Interviewer: How does a binder cover a hydrophobic patch while also suiting the charged side chains around it? That is the problem at this site on a bacterial AP2 domain-containing protein, and we begin with a 94-residue minibinder.

The target sequence is: MATLEKNPPVHKIQNGRVQASIWEQTSEKGKFLSVTFKIGYQQQSEWKNGHSYQAHELDALIDTAIDAKEWMRQHRLSKAKAA

The starting binder is: SDEEEFAATLQILAQPLLAILADLYGGPVKEVTPNEQYDVDFDEDGDIDEEKIAKKNGLDPKKKKPKNPEVDKALKRIKKLIKEQIKEYKKAKQ

A model of the two together, with the target as the first chain:
Amino acid sequence: MATLEKNPPVHKIQNGRVQASIWEQTSEKGKFLSVTFKIGYQQQSEWKNGHSYQAHELDALIDTAIDAKEWMRQHRLSKAKAA
Amino acid sequence: SDEEEFAATLQILAQPLLAILADLYGGPVKEVTPNEQYDVDFDEDGDIDEEKIAKKNGLDPKKKKPKNPEVDKALKRIKKLIKEQIKEYKKAKQ
């Protein structure tokens, strides 16, 4: 019996150090998509993922969000057309 | 549905908004799980109430950093995007 936490993301988008992960979730109404964001950075010579952004990274974050929204819209249209 | 697409749009766009607010107030960003829904708070004038949203997400208005043009520009950009999506959704419902 699978849970939503065990499924890998269905798509990833990368703009610089900013990554969006797109997840397929299941509800009583059917399947839907959601998005999470993270940014890679180095601390003590280790790569880590964070959620704090420097000012110059904010446009990349917004761009990544726009890209994710467009991908999900096109994915929805593709699925509806195939049905 | 229109409702599902709108909820997904808010879940996506609220996250950059929260990240920008965390930068502005010098606090951590709440990590969003894939199954969370997001509400956007509005002030009395119908504008996005950034201070109320910041407080709900554990940020301290007393720690607000001095003005930074790059952060202010990004904040205006994401607020405009969110307002546009809400406006389009309300028009589609009429």

Designer: Every structure and binding outcome here comes from computation rather than experiment. Each mutant of the binder is compared with the parent sequence, meaning the best design so far.

Interviewer: Take Q11R with A74I. Gln11 contacts target Ser34 and hydrogen-bonds to the Val35 backbone, while Ala74 touches target Leu58. Does this mutant gain or lose affinity?

Designer: Neither; predicted affinity is conserved, and the parent sequence stays. Ile74 adds target Ala55 and Asp59, but Arg11 loses the hydrogen bond, so the effects may cancel.

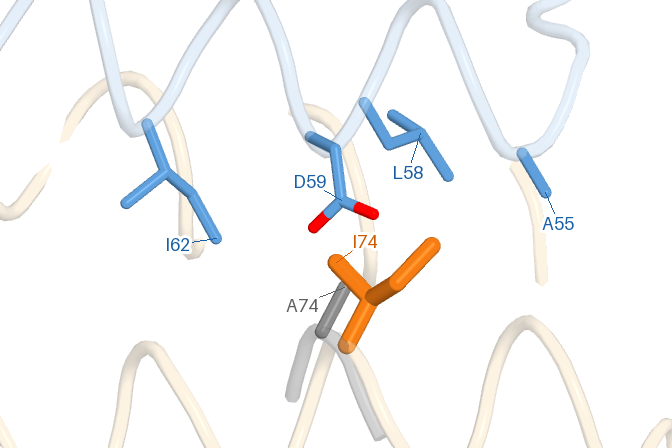
A74I beside target Ala55, Leu58, Asp59 and Ile62, with the old side chain gray, the new one orange and target residues blue. The close-ups each come from a single predicted structure, whose polar contacts are dashed; only those that persist from model to model count as bonds in the text.

Interviewer: Ile12, in the binder's first helix, lies against target Val35, Ala65, Lys69 and Met72. Does I12M impair binding?

Designer: No, it improves predicted binding and is carried forward. Met12 gives up target Met72 but reaches Phe37 and Ala68. Its flexible, unbranched chain probably fits better between the target's strand and helix.

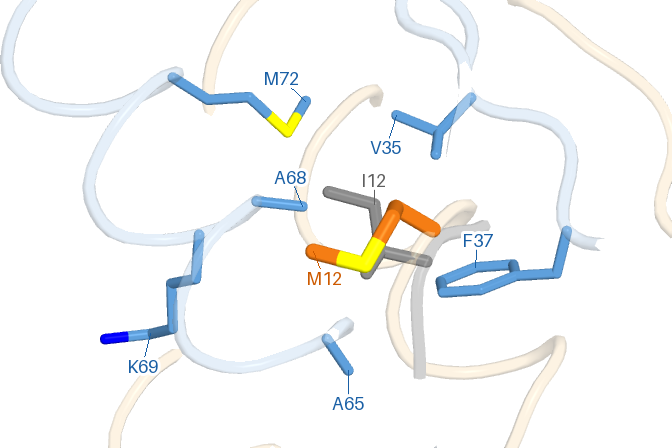
I12M among target Val35, Phe37, Ala65, Ala68, Lys69 and Met72.

Interviewer: Glu31 now has no stable partner, while Arg77 touches target Ile62 and forms salt bridges with Asp59 and Asp63. How does affinity change with E31Y and R77Y?

Designer: Predicted affinity holds steady, so neither is kept. Tyr31 meets target His51, and Tyr77 covers target Ile62 and Ile66. Added packing may offset the lost salt bridges.

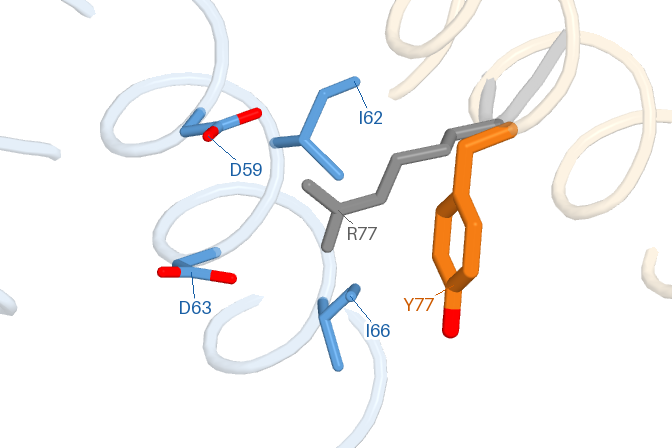
R77Y beside target Asp59, Ile62, Asp63 and Ile66.

Interviewer: Consider Q15E, N35S, N68F and E70R. Gln15 hydrogen-bonds to the target's Val35 backbone and touches Phe37. Asn35 contacts target Phe32, Asn68 grazes target Ala55, and Glu70 meets target Ala55 and His56. Is affinity gained or lost?

Designer: The mutant loses predicted affinity and is dropped. Glu15 keeps target Phe37 but not the hydrogen bond, plausibly because a carboxylate cannot donate one. The other three positions also shed contacts, so the blame is uncertain.

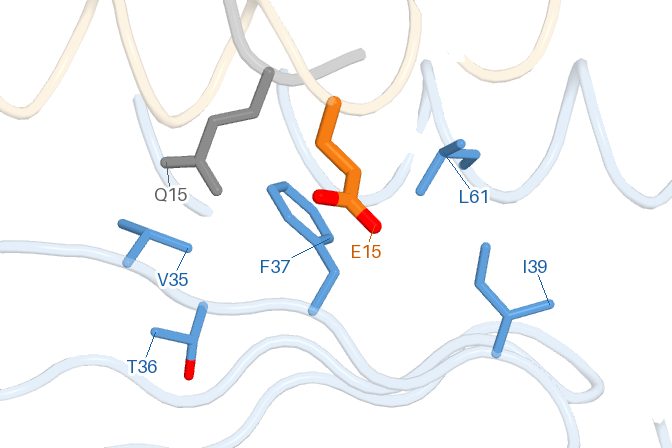
Q15E near target Val35, Thr36 and Phe37.

Interviewer: Asp23 only brushes target Tyr53, and Pro28, in a binder loop, has no lasting contact. Do D23V and P28K impair binding?

Designer: No, modelled binding improves, and both join the parent sequence. Val23 nestles against target Tyr53, Ala55 and Leu58, while Lys28 skims target Ser52. Replacing a charge beside hydrophobic surface is the likelier cause, though neither mutation appears alone.

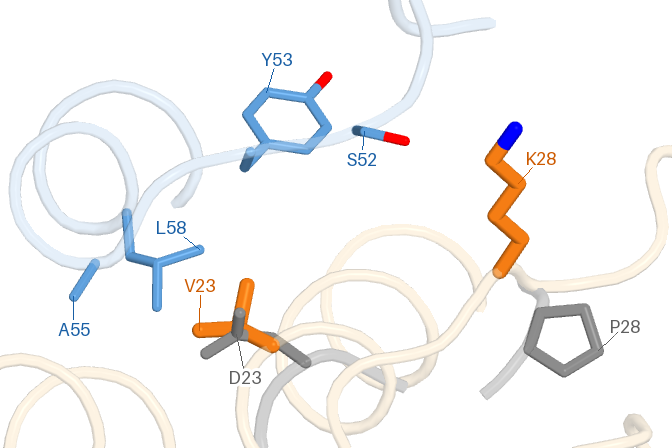
D23V and P28K beside target Ser52, Tyr53, Ala55 and Leu58.

Interviewer: What about E70D with R77Y? Glu70 contacts target Ala55 and hydrogen-bonds to the His56 backbone, and Arg77 still pairs with both target aspartates.

Designer: Predicted affinity is about level, and the parent sequence stands. Asp70 retains only target Ala55, and Tyr77 only target Ile62. The contacts don't explain why these losses cost so little.

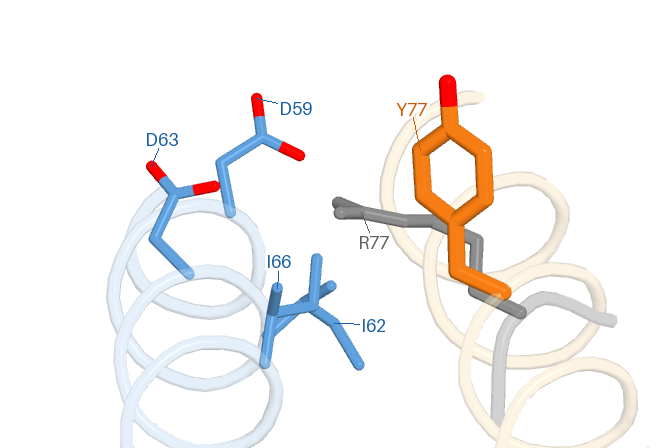
R77Y with target Asp59, Ile62, Asp63 and Ile66.

Interviewer: Met12 spans target Val35, Phe37, Ala65, Ala68 and Lys69. Does M12F gain or lose affinity?

Designer: Neither, by prediction, so methionine stays. Phe12 touches target Val35, Lys69 and Met72, and new polar contacts elsewhere may compensate for the packing it gives up.

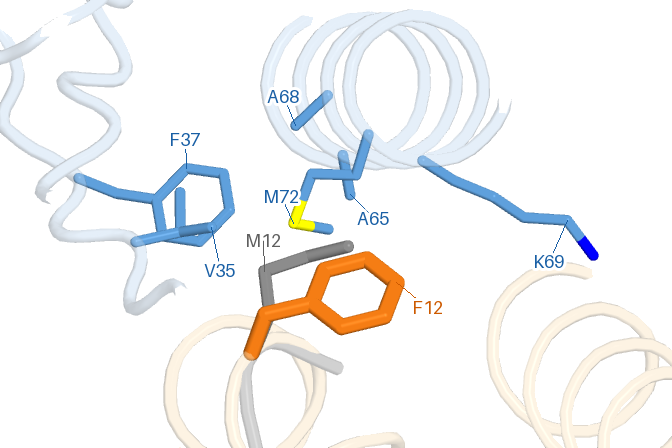
M12F among target Val35, Phe37, Ala65, Ala68, Lys69 and Met72.

Interviewer: Pro34 rests on target Thr36, and Arg77 bridges target Asp59 and Asp63. Does P34H with R77Y impair binding?

Designer: No; predicted binding is left intact, and neither is adopted. His34 finds no stable partner, while Tyr77 lies across target Ile62 and Ile66, perhaps again trading charge pairing for packing.

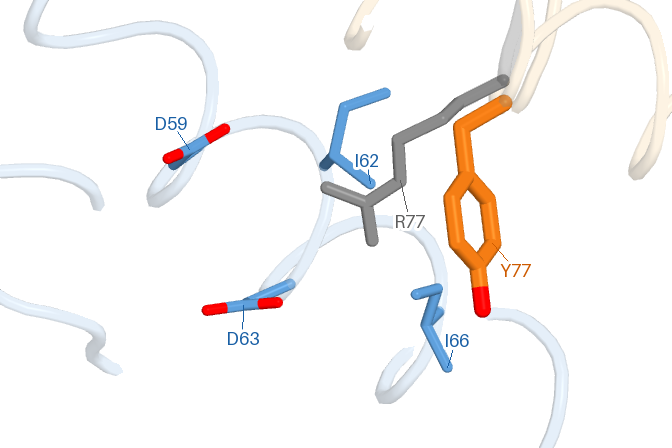
R77Y near target Asp59, Ile62, Asp63 and Ile66.

Interviewer: Now D2N, E31Y, P34H and E70D. Asp2 pairs with target Arg76, Glu31 hydrogen-bonds to target His51, Pro34 touches target Thr36, and Glu70 bonds to the target's His56 backbone. Describe the change in affinity.

Designer: Predicted affinity rises, and all four are carried forward. His34 contacts target Trp23 and Thr36, and its backbone hydrogen-bonds to target Ser34. Tyr31 leans on target His51, while the old polar bonds at binder positions 2, 31 and 70 disappear. A better-seated loop may be responsible, but no single mutation can take the credit.

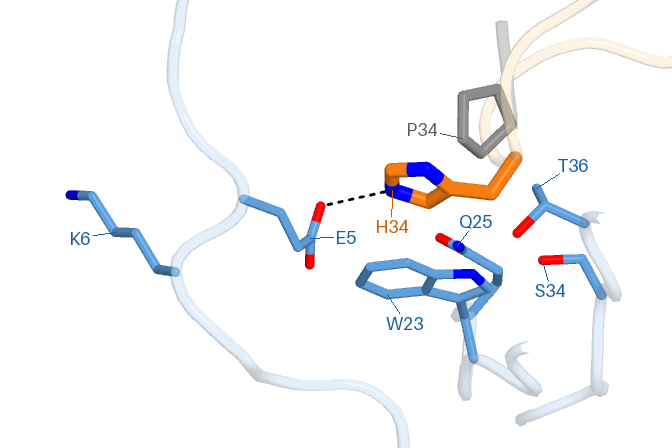
P34H near target Trp23, Gln25, Ser34 and Thr36.

Interviewer: Phe6 lies against target Arg76, and Val71 scarcely reaches target Ala55 and Leu58. Does F6Y with V71I gain or lose affinity?

Designer: Neither; computed affinity is conserved, and both are set aside. Tyr6 loses the arginine while Ile71 settles on target Ala55, possibly an even exchange.

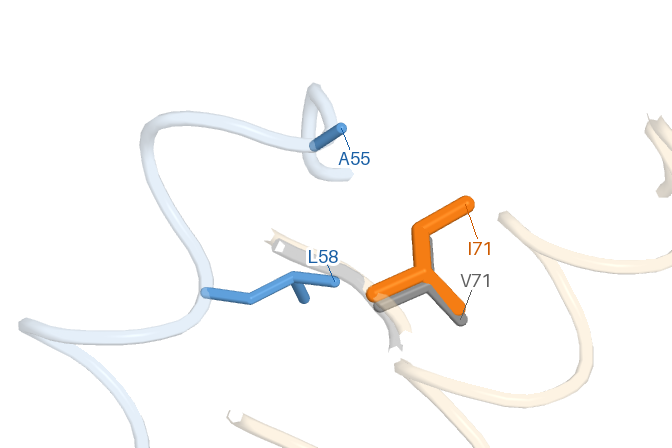
V71I beside target Ala55 and Leu58.

Interviewer: Pro16 sits on target Phe37 and Leu61, and His34 engages target Trp23, Ser34 and Thr36. Do P16V and H34P impair binding?

Designer: No; it is predicted to stay intact, and the parent sequence is unchanged. Both replacements keep those contacts, including the backbone hydrogen bond, which suggests this loop arrangement doesn't require histidine.

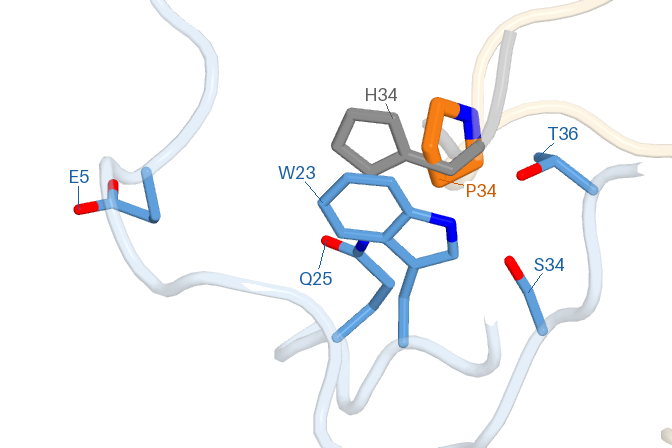
H34P near target Trp23, Gln25, Ser34 and Thr36.

Interviewer: Thr9 touches target Lys69, and Pro16 has the same two partners. What do T9N and P16Y do to affinity?

Designer: Predicted affinity falls, so both are discarded. Asn9 loses the lysine. Tyr16 adds target Ala65 and a hydrogen bond to Thr64, but binder Met12 loses target Phe37 and Ala68. The bulky ring may disturb its neighbor, although T9N could also be responsible.

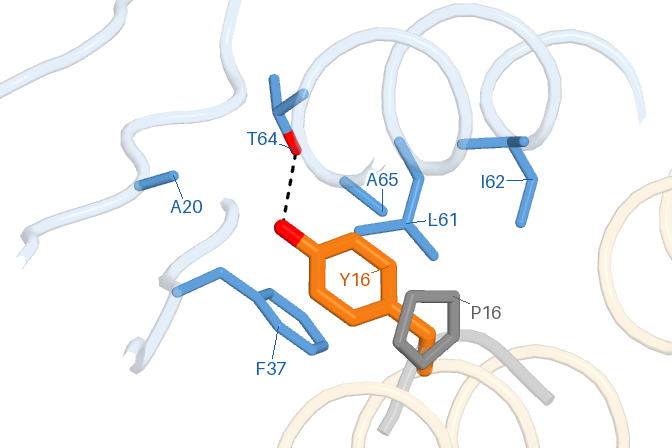
P16Y among target Phe37, Leu61, Thr64 and Ala65.

Interviewer: Suppose P16V comes with Q85D. Pro16 contacts target Phe37 and Leu61, and Gln85 contacts target Lys69. Is that a gain or a loss?

Designer: Neither; expected affinity is conserved, and the parent sequence remains. Val16 preserves proline's contacts. The shorter Asp85 hardly reaches the lysine, so that contact seems dispensable.

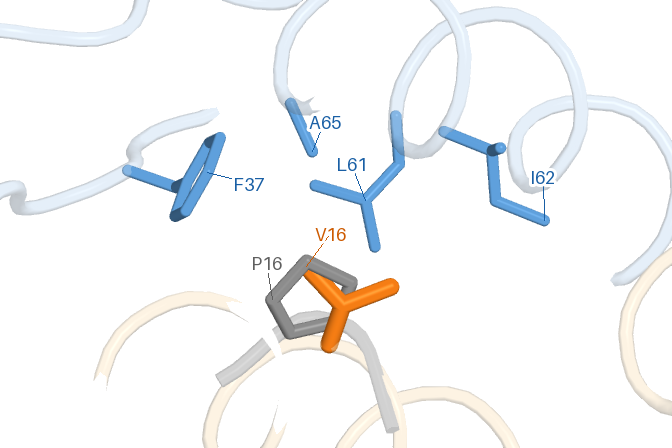
P16V beside target Phe37, Leu61, Ile62 and Ala65.

Interviewer: Binder Glu5 lies against target Arg76. Does E5I impair binding?

Designer: Yes, predicted binding is impaired, and glutamate stays. Ile5 still touches the arginine, so the likely cost is removing a negative charge near a positive one.

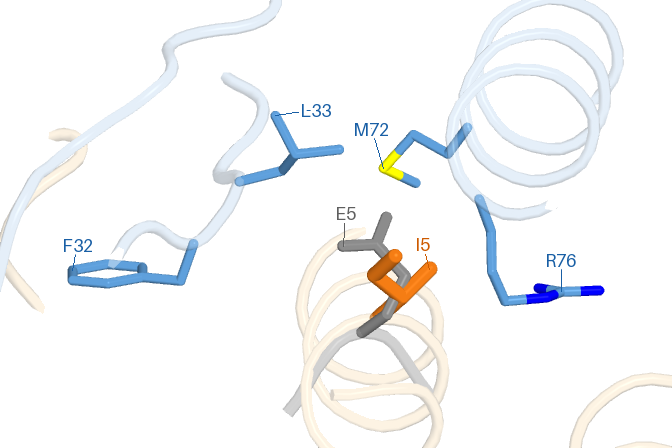
E5I near target Phe32, Leu33, Met72 and Arg76.

Interviewer: Take E5D, P16I, Y31E and H34V. Glu5 meets target Arg76, Pro16 target Phe37 and Leu61, Tyr31 target His51, and His34 the target's strands. How does affinity respond?

Designer: It falls in the prediction, and none is kept. Asp5 forms a salt bridge with target Arg76 and Ile16 adds target Ala65, but both loop positions largely let go. Binder Gln15 also loses its hydrogen bond and packing. Those losses probably outweigh the gains.

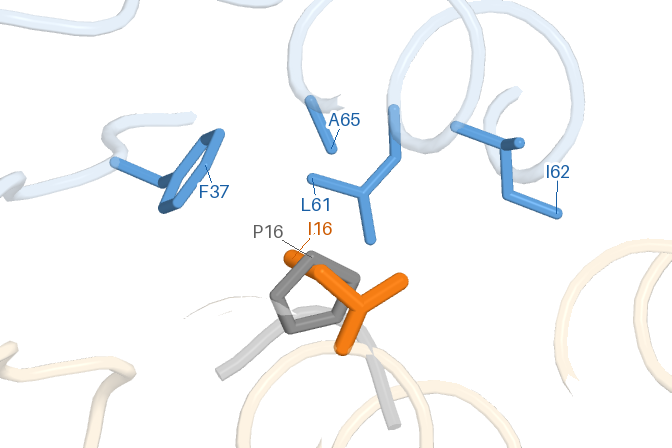
P16I beside target Phe37, Leu61, Ile62 and Ala65.

Interviewer: And E5D alone, shortening the glutamate beside target Arg76? Does it gain or lose affinity?

Designer: Neither; modelled affinity is conserved, so Glu5 remains. Asp5 still touches the arginine. Set against E5I, this suggests charge matters more than length, and that the previous mutant suffers mainly from its other mutations.

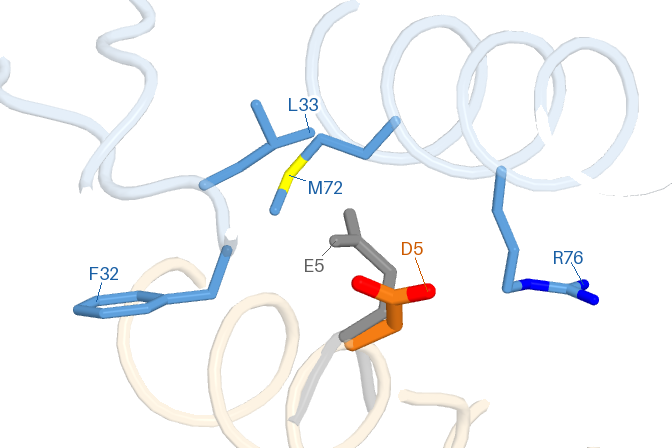
E5D near target Phe32, Leu33, Met72 and Arg76.

Interviewer: Ala19 contacts target Tyr53, and Leu81 contacts target Ile66. Do A19N and L81A impair binding?

Designer: No; computed binding is preserved, though neither is retained. Asn19 keeps the tyrosine, while Ala81 loses the isoleucine. Extra packing along the binder's first helix may make up the difference.

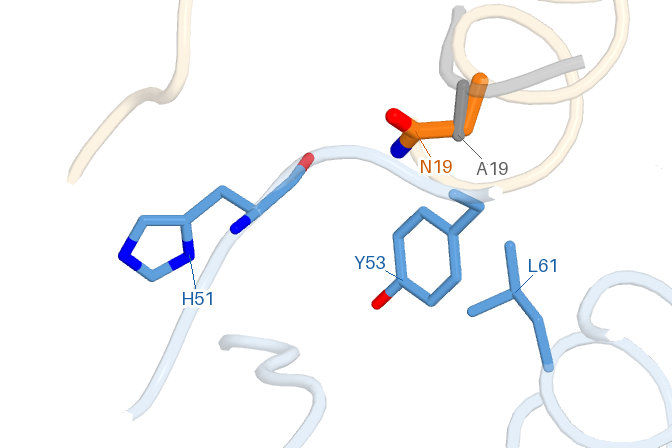
A19N beside target His51, Tyr53 and Leu61.

Interviewer: Consider E5Y, Q15N, K28R and R77M. Glu5 touches target Arg76, Gln15 bonds to the target's Val35 backbone, Lys28 grazes target Ser52, and Arg77 pairs with target Asp59 and Asp63. Describe the change in affinity.

Designer: Predicted affinity falls sharply, and the mutant is rejected. The binder shifts position, and none of the four new residues holds a stable contact. Removing several polar anchors together may unseat it, but their shares can't be separated.

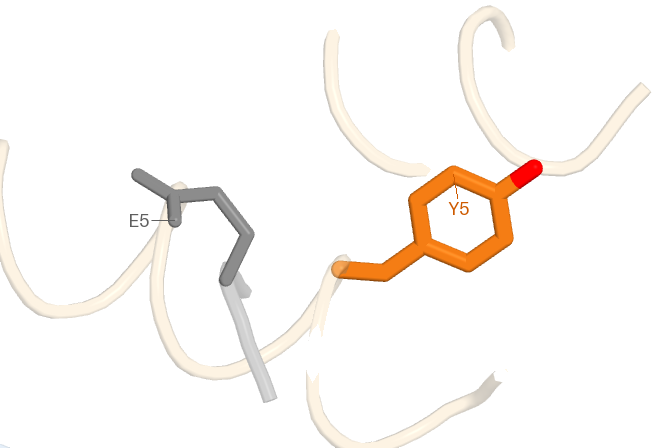
E5Y with the old binder laid onto the new pose and no target residue close enough to draw.

Interviewer: Which design comes out best overall?

Designer: The one carrying D2N, I12M, D23V, P28K, E31Y, P34H and E70D. It is predicted to bind far better than the start, and its interface is modelled with confidence.

Its sequence is: SNEEEFAATLQMLAQPLLAILAVLYGGKVKYVTHNEQYDVDFDEDGDIDEEKIAKKNGLDPKKKKPKNPDVDKALKRIKKLIKEQIKEYKKAKQ

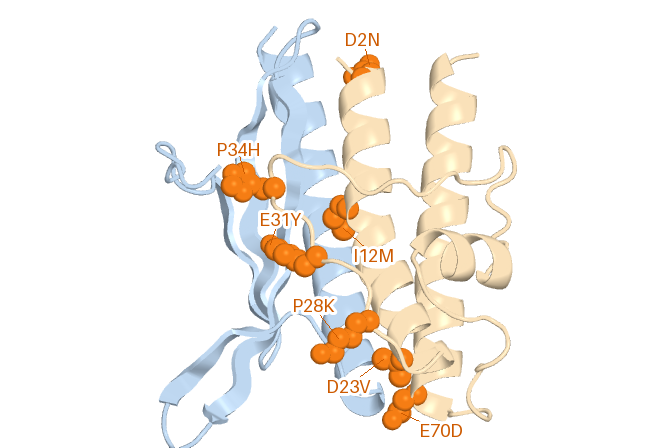
The whole final complex, with the target pale blue, the binder pale orange and side chains that differ from the start as orange spheres.

Interviewer: So what does this target want from a binder?

Designer: The predictions favor a first helix that fits the hydrophobic patch closely. That means methionine at 12, or phenylalanine about equally, compact proline or valine at 16 against target Phe37 and Leu61, and probably valine at 23 beside target Leu58. They also favor an acid at binder position 5, near target Arg76, and apparently Gln15 bonding to the target's Val35 backbone.

In the best model, the binder's loop rests on target His51, Trp23 and Thr36 through positions 31 and 34, with histidine or proline serving at 34. On the third helix, Arg77 pairs with target Asp59 and Asp63, though tyrosine is tolerated there in three double mutants.

The clearest thing to avoid is swapping the acid at 5 for a hydrophobic residue such as isoleucine. On the weaker evidence of combined mutations, the predictions also disfavor larger residues at 16, replacing Gln15, loosening the loop, and removing several polar anchors at once.